Biochemist: The target is a bacterial copper-binding protein, with this sequence: MLLRITVAASCGLTLALAAATAQAQVGGNLAAGPPLDIHLEITTSSDGPVLSTAEFDLVTGDYYRLNITSDGTESWRLEVDELLRNSHLRLVTINGIEVHLQALAFRAIEFDVGGTAQFSFTPIRTGTFGFTVGDVPSVQRQRADGGRTVTGTFTVE

The starting minibinder is: QHYSSRIKLFFYDERGRLIMELDFRGAEGITIVYIYDENGRLKDVLEYSSTESIDVDEIMRKYNN

The predicted pose of the binder on its target:
């Protein structure tokens, strides 16, 4: 039971990646041209943040720009550390201000009044990387439920 | 207090200490750098603003984390 489960899972995952190549096509070599724009819109309900999509399907080596907006109704904290640890981050732009970084990546973005954050990146490792959007720490400490959280996924093949 | 947008980025060292915060208030970015002594105690807090670009790597080299 113990040893055979590990081997079977590895083989199955590899075969599934090969079968999905035609469906995950995102275009040609985007590293030489502009990034492919992808979008996350954060809006607000009484139950917490509402995401325009909770799933992103990406290709290793392709060049993307994630455009994140918040409606400004409430403060939201985005944590995207898993994707960033497995990507080459090229440029961050917040409200039109460029942030140049190569050696040090941010861990979290907080939209306190809303606005637009953009980061351009190339995933360098395949996998499934979670992200969260939820209440900022001060609100988490005040709420009886410990804060509202929604989870999403970047699937990189 | 009454900004049309406000976004913050948070940067931590390998020990999990907050070392830099970028606070974007509309079209102005405020950089806050937290400098710790050898004992892990907060030694200094530096602040400056910019309107076009912020070079995080240059800032970290200048203050030697």

Structural biologist: All structures and binding outcomes here come from a structure prediction model, and none is measured in an assay.

Biochemist: What happens with valine in place of the binder's Arg6, isoleucine in place of Phe11 and valine in place of Asp57?

Structural biologist: That variant comes out behind in the prediction. Val6, in a loop, loses arginine's backbone hydrogen bond to target Gly114. Ile11, on the first strand, still reaches target Leu101 but not Ala105 or Phe106. Val57, in the helix, cannot make aspartate's hydrogen bonds to the target backbone at Gln102 and Ala103. Any of these losses could matter. The starting sequence remains the working design.

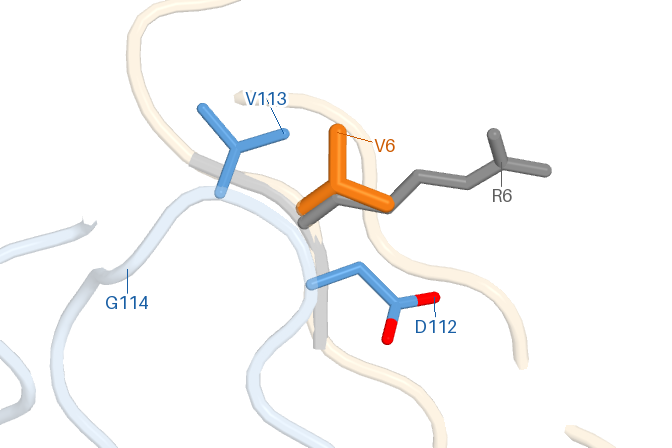
Valine in place of binder Arg6 beside target Asp112, Val113 and Gly114, with the old side chain gray, the new one orange and target residues blue. These views use one predicted model apiece and draw its polar contacts as dashes; the discussion ignores those that don't recur across predictions.

Biochemist: And threonine in place of Arg6, glutamine in place of Leu9 and tyrosine in place of Glu28?

Structural biologist: Together they are predicted to destabilize the complex greatly. The model finds no reliable binding arrangement, so I can only reason from the old contacts. Leu9 rests against target Ile94, Phe106 and Ile109, and a polar amide probably suits that oily patch poorly.

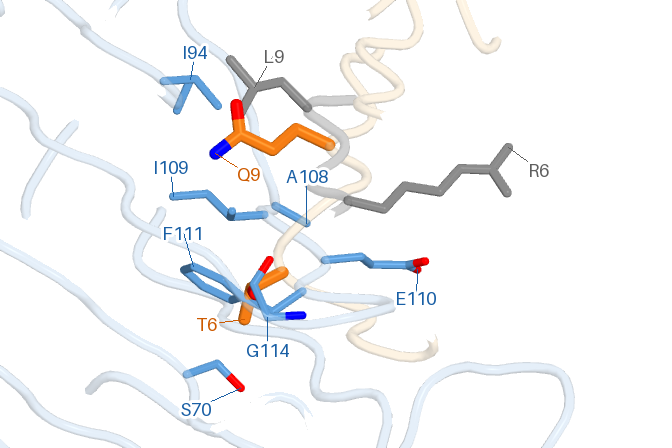
Threonine in place of Arg6 and glutamine in place of Leu9, overlaid on the earlier pose near target Ile94, Ile109 and Gly114.

Biochemist: How about alanine in place of Ser5, valine in place of Ile19 and proline in place of Glu52?

Structural biologist: This one falls behind in the prediction. Ala5 lacks the hydroxyl of serine and loses the hydrogen bond to target Asn95, while the shorter Val19 no longer reaches target Leu104. Position 52 is marginal to the interface with either residue.

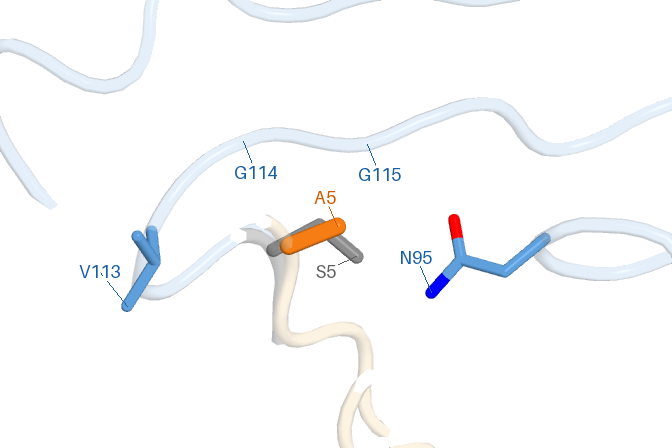
Alanine in place of Ser5, near target Asn95, Val113 and Gly115.

Biochemist: Suppose we have tyrosine in place of Ser5, histidine in place of Ile7 and tyrosine in place of Ala27.

Structural biologist: The prediction puts it far behind, without a dependable pose. Ile7 normally nestles among target Ile94, Phe111, Gly115 and Thr116. A polar ring in that largely nonpolar site is a plausible cause, though the tyrosines may contribute.

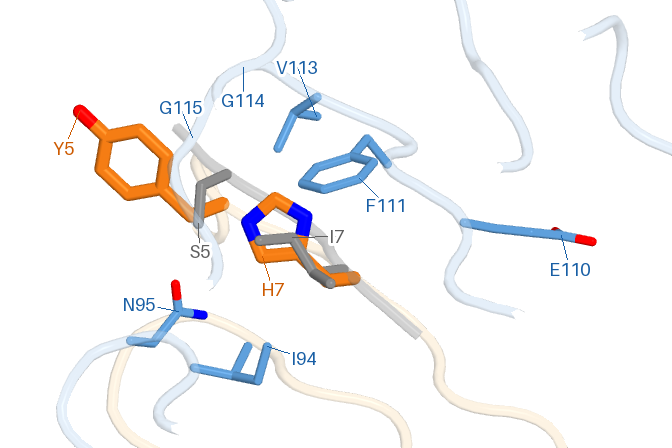
Histidine in place of Ile7 and tyrosine in place of Ser5, near target Ile94, Asn95 and Phe111.

Biochemist: What about tyrosine in place of Leu9 and asparagine in place of Asp57?

Structural biologist: The predicted destabilization is large. Tyr9 actually touches more of the target, adding Val92, Ala117 and a hydrogen bond to the Gln118 backbone. Asn57 loses the bonds to the target's Gln102 and Ala103 backbone and the contact with Leu101. Tyrosine may be too bulky here, but the contacts alone don't explain so big a drop.

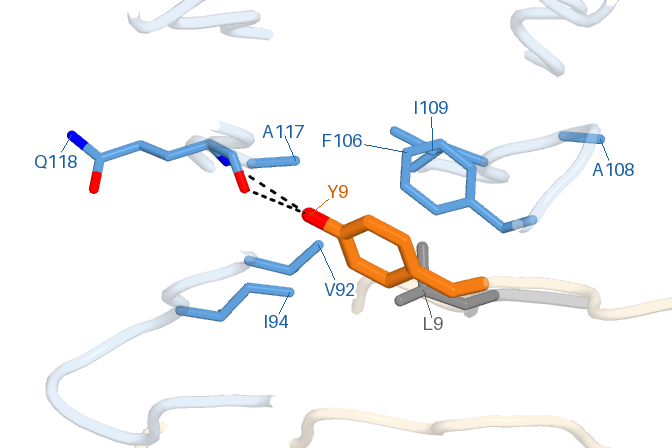
Tyrosine in place of Leu9, among target Val92, Ile94, Phe106, Ile109 and Gln118.

Biochemist: And lysine in place of Arg6, with alanine in place of Leu22?

Structural biologist: It comes out behind in the prediction. Lys6 keeps the positive charge but loses the backbone bonds to target Asp112, Val113 and Gly114. Ala22, on the second strand, is too short to reach target Val99. The salt bridge from binder Lys8 to target Asp112 also goes, suggesting that the disturbance spreads.

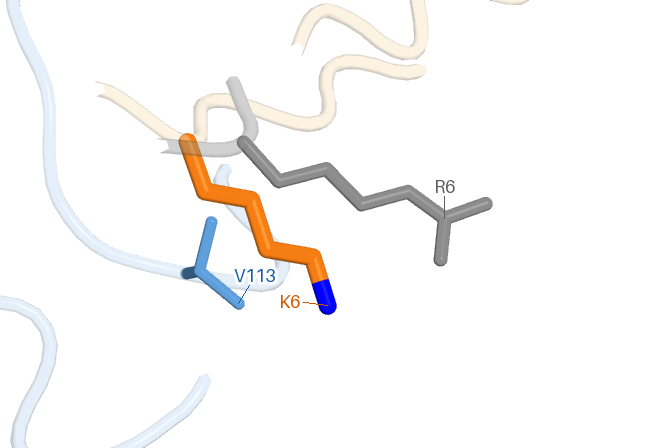
Lysine in place of Arg6 beside target Val113, with the old binder overlaid on the new pose.

Biochemist: What follows from methionine in place of Ser5, histidine in place of Phe11 and tyrosine in place of Phe24?

Structural biologist: A much less stable complex is predicted, with no trustworthy placement. Phe11 normally covers target Leu101, Ala105 and Phe106, and Phe24 covers Ile94, Ile97 and Val99. Both replacements bring polar groups to hydrophobic surfaces, where shedding water is probably costly.

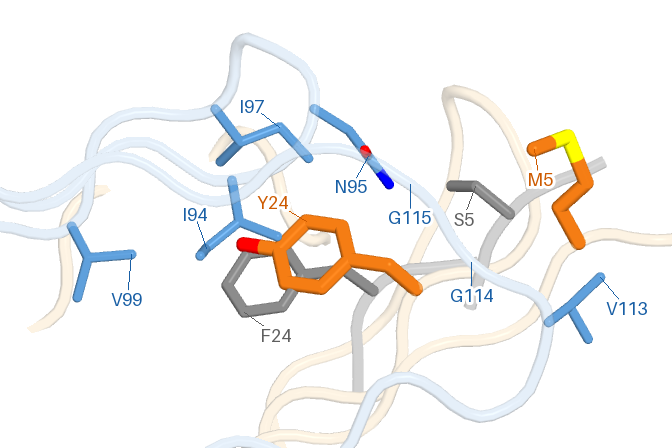
Methionine in place of Ser5 and tyrosine in place of Phe24, overlaid on the earlier pose near target Ile94, Asn95, Ile97 and Val99.

Biochemist: Take proline in place of Ser5, arginine in place of Ala27 and glycine in place of Ser50.

Structural biologist: That is predicted to destabilize the complex. Pro5 loses the bond to target Asn95, and positions 27 and 50 stop brushing target Ile97. Binder Ile54 also loses its backbone bonds to target Glu98 and His100, perhaps because a flexible glycine nearby loosens its strand.

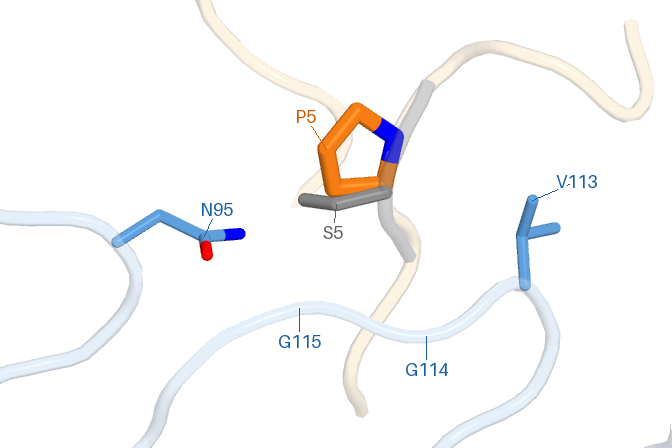
Proline in place of Ser5, near target Asn95, Val113 and Gly115.

Biochemist: What does glycine in place of Ile7 do, together with serine in place of Lys8?

Structural biologist: The variant lands far behind in the prediction, and its position on the target is uncertain. Glycine leaves nothing to pack against target Ile94 and Phe111, and serine cannot form a salt bridge with Asp112. Glycine also tends to weaken strands.

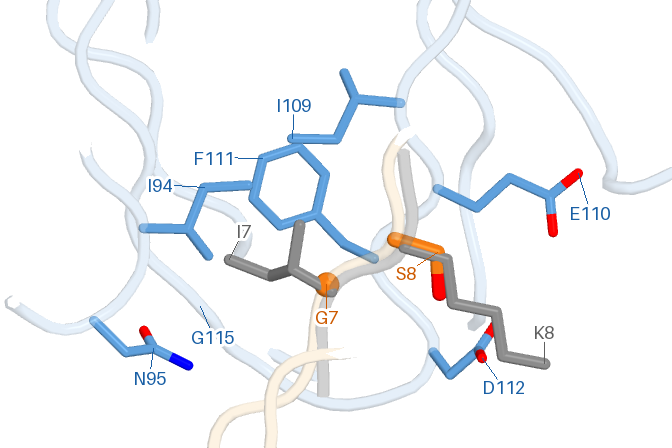
Glycine in place of Ile7 and serine in place of Lys8, near target Ile94, Phe111 and Asp112.

Biochemist: And histidine in place of Ser5, tyrosine in place of Glu28 and phenylalanine in place of Asp57?

Structural biologist: The prediction is about level, so the working design stays. His5 trades target Asn95 for contact with Gly114 and Gly115, and Tyr28 makes no lasting contact. Phe57 gives up aspartate's hydrogen bonds but lies against target Gln102 and Leu104. Binder Ile54 gains a bond to Gln102 and loses one to Glu98. Gains may offset losses, and neither Ser5 nor Asp57 appears indispensable.

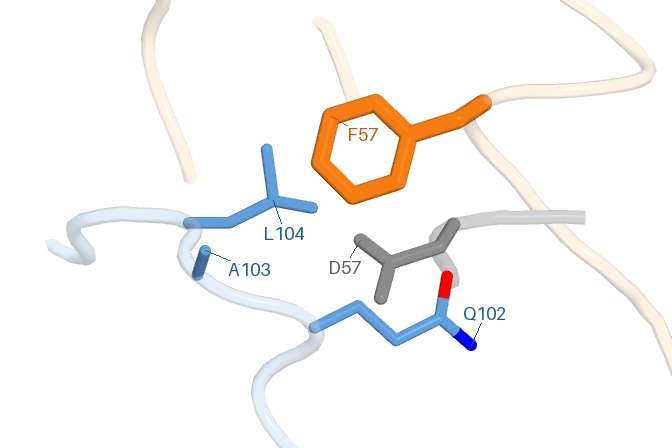
Phenylalanine in place of Asp57 near target Gln102, Ala103 and Leu104, with the old binder overlaid on the new pose.

Biochemist: How does isoleucine in place of Tyr3 fare, with glutamine in place of Lys8?

Structural biologist: It trails in the prediction. Position 3 only grazes target Val113 either way. Gln8 keeps the backbone bond to target Glu110 but, being neutral, loses the salt bridge to Asp112, which is the likelier cause.

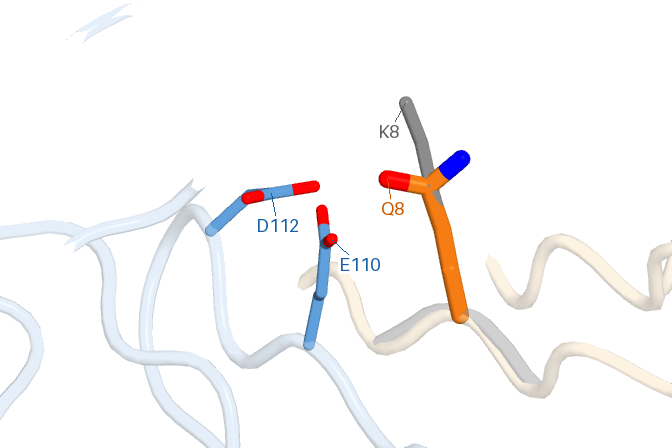
Glutamine in place of Lys8, beside target Glu110 and Asp112.

Biochemist: What about threonine in place of Ser5 and proline in place of Lys8?

Structural biologist: They are predicted to destabilize the complex severely, and no convincing pose emerges. Proline has neither a charge for target Asp112 nor a backbone amide hydrogen, so it probably disrupts the strand pairing at Glu110 as well.

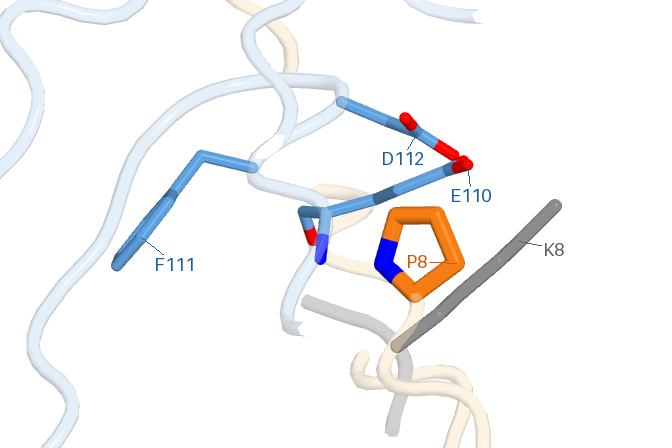
Proline in place of Lys8, overlaid on the earlier pose near target Glu110, Phe111 and Asp112.

Biochemist: And proline in place of Phe11, methionine in place of Ile54 and valine in place of Met60?

Structural biologist: The variant comes out behind in the prediction. Pro11 only skims target Ala105 and Phe106. Met54 keeps its backbone bonds but loses the packing against target Ile97, and Val60 hardly reaches target Leu104. The accumulated loss of hydrophobic contact could explain it.

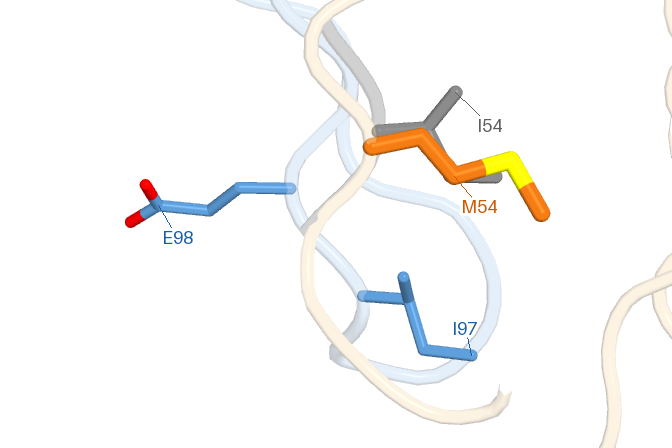
Methionine in place of Ile54, near target Ile97 and Glu98.

Biochemist: Consider asparagine in place of both Ser5 and Lys8.

Structural biologist: The predicted complex is less stable. Asn5 still hydrogen-bonds to target Asn95, while Asn8 turns the salt bridge with target Asp112 into a neutral hydrogen bond. As with glutamine, this suggests that charge matters at position 8.

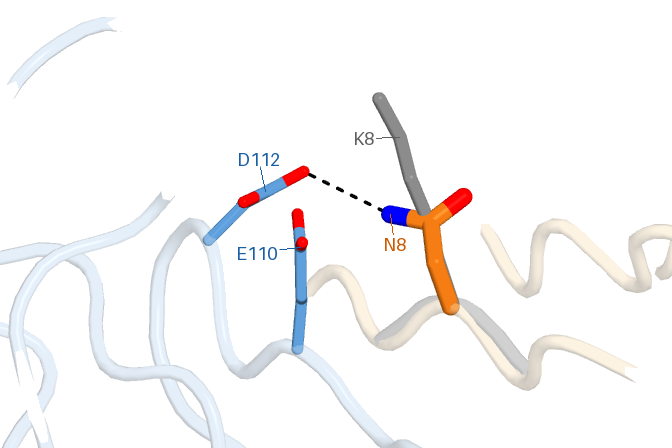
Asparagine in place of Lys8, beside target Glu110 and Asp112.

Biochemist: What happens with aspartate in place of Gly16, lysine in place of Glu52 and isoleucine in place of Met60?

Structural biologist: This variant comes out ahead in the prediction and becomes the working design. Asp16, in a loop that had no stable contact, forms a salt bridge with target Arg107. Lys52 gains a backbone bond to target Glu98, and replacing a negative charge near that glutamate may ease repulsion. Ile60 leaves target Leu104 and just brushes Ala105. The three arrive together, so none can take the credit alone.

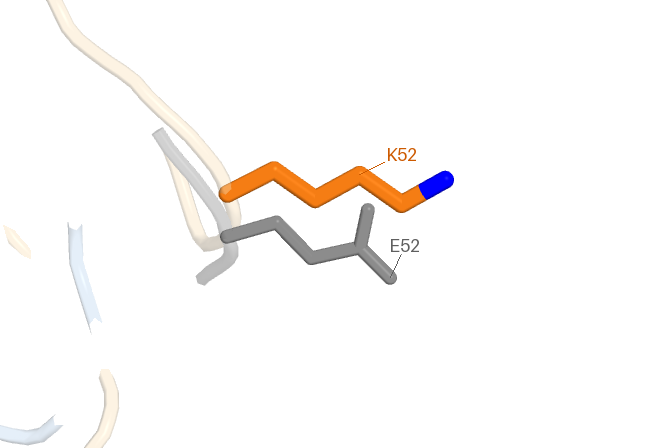
Lysine in place of Glu52, with no target residue close enough to be drawn.

Biochemist: On that background, what about methionine in place of Ser5, leucine in place of Ile7 and valine in place of Leu9?

Structural biologist: It drops far behind in the prediction. Met5 exchanges target Asn95 for Gly115, Leu7 loses target Ile109 and Thr116, and Val9 no longer reaches Ile94. Positions 7 and 9 remain hydrophobic, so shape seems to matter as well as oiliness.

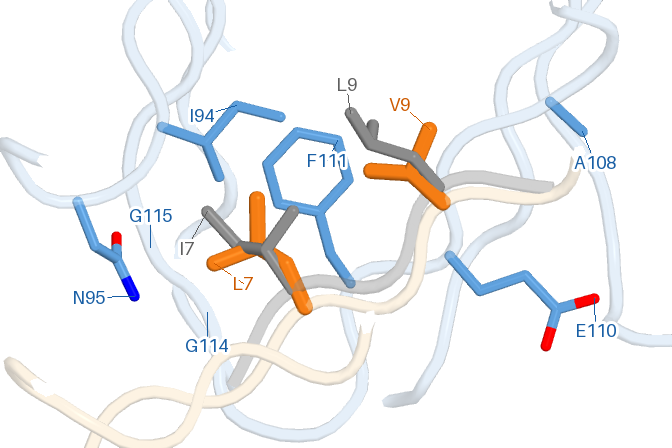
Leucine in place of Ile7 and valine in place of Leu9, near target Ile94, Phe111 and Gly115.

Biochemist: And isoleucine in place of Arg6, with aspartate in place of Tyr12?

Structural biologist: The pair is predicted to destabilize the complex sharply, leaving the pose unresolved. Arg6 normally lies along target Asp112 and Val113, while Tyr12 rests on target Arg107 and bonds through its backbone to Ala105. Aspartate could attract Arg107, but it lacks the ring's broad surface and is a poor strand former. Either mutation could be responsible.

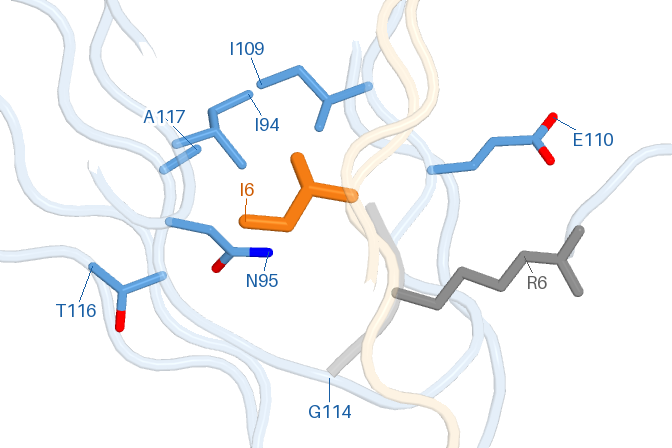
Isoleucine in place of Arg6, overlaid on the earlier pose near target Glu110, Gly114 and Thr116.

Biochemist: How about alanine in place of Gly29 and methionine in place of Tyr48?

Structural biologist: These are predicted to stabilize the complex, and both join the working design. The contacts don't explain why. Position 29 still only grazes target Ile97, position 48 has no lasting target contact, and binder Ser5 even loses its bond to target Asn95. Both mutations sit in strands, so the benefit may lie in the binder's own fold.

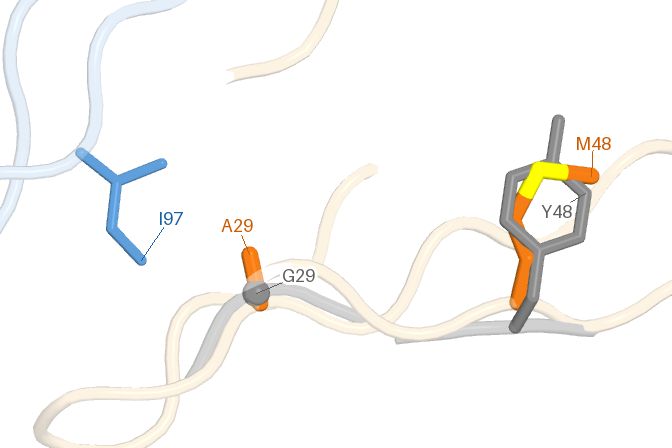
Alanine in place of Gly29 and methionine in place of Tyr48, with target Ile97.

Biochemist: And histidine in place of Tyr3, valine in place of Ile7 and phenylalanine in place of Val56?

Structural biologist: That comes out far behind in the prediction. His3 remains peripheral, and the smaller Val7 loses target Ile109 and Thr116, as leucine does. Phe56 adds contact with target Ala105, but its neighbor Asp57 loses Leu101 and bonds differently to Gln102, while Arg6 loses a backbone bond to Val113. An underfilled site at 7 and crowding at 56 are both plausible.

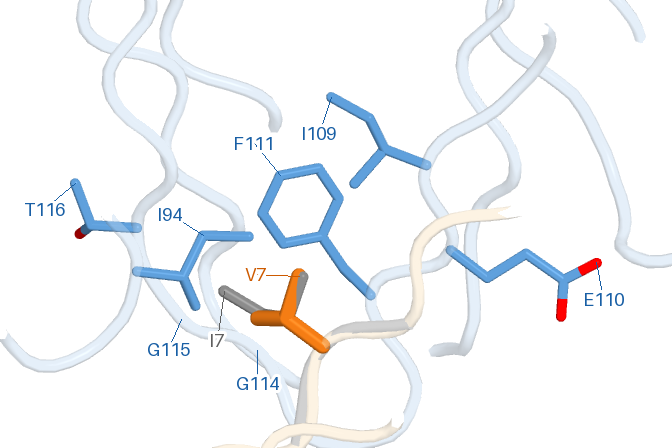
Valine in place of Ile7, near target Ile94, Ile109, Phe111 and Thr116.

Biochemist: Which design is best overall?

Structural biologist: The one carrying Asp16, Ala29, Met48, Lys52 and Ile60. It comes out far ahead of the start in the prediction, with a confidently modelled interface.

Its sequence is: QHYSSRIKLFFYDERDRLIMELDFRGAEAITIVYIYDENGRLKDVLEMSSTKSIDVDEIIRKYNN

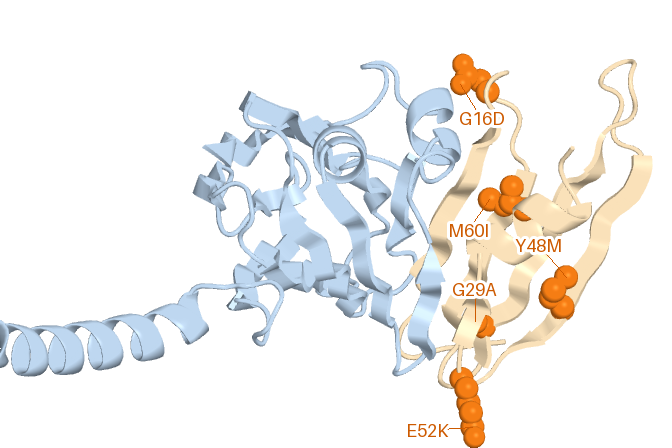
The final complex, with the target pale blue, the binder pale orange and side chains that differ from the start as orange spheres.

Biochemist: So what does this target want from a binder?

Structural biologist: The predictions favor backbone pairing along two stretches of the target: binder residues 6 to 12 against target Ala105 through Gly114, and binder residues 52 to 56 against Glu98 and His100.

They also favor closely fitted hydrophobic side chains. The binder's Ile7 and Leu9 cover target Ile94, Ile109 and their neighbors, Phe11 covers Leu101 and Phe106, and Leu22, Phe24 and Ile54 share Ile97 and Val99. Phe10, never varied, rests on target Ala108 and Glu110. Around this core, the predictions favor arginine at 6, a positive charge at 8 for target Asp112, and Tyr12 and Asp16 at target Arg107. Positions 5 and 57 look more negotiable.

The things to avoid appear to be polar groups on the hydrophobic patch, changes of size or branching at 7 and 9, loss of the charge at 8, and proline or glycine in the first strand. Since every variant combines mutations, each preference for a single position remains an inference.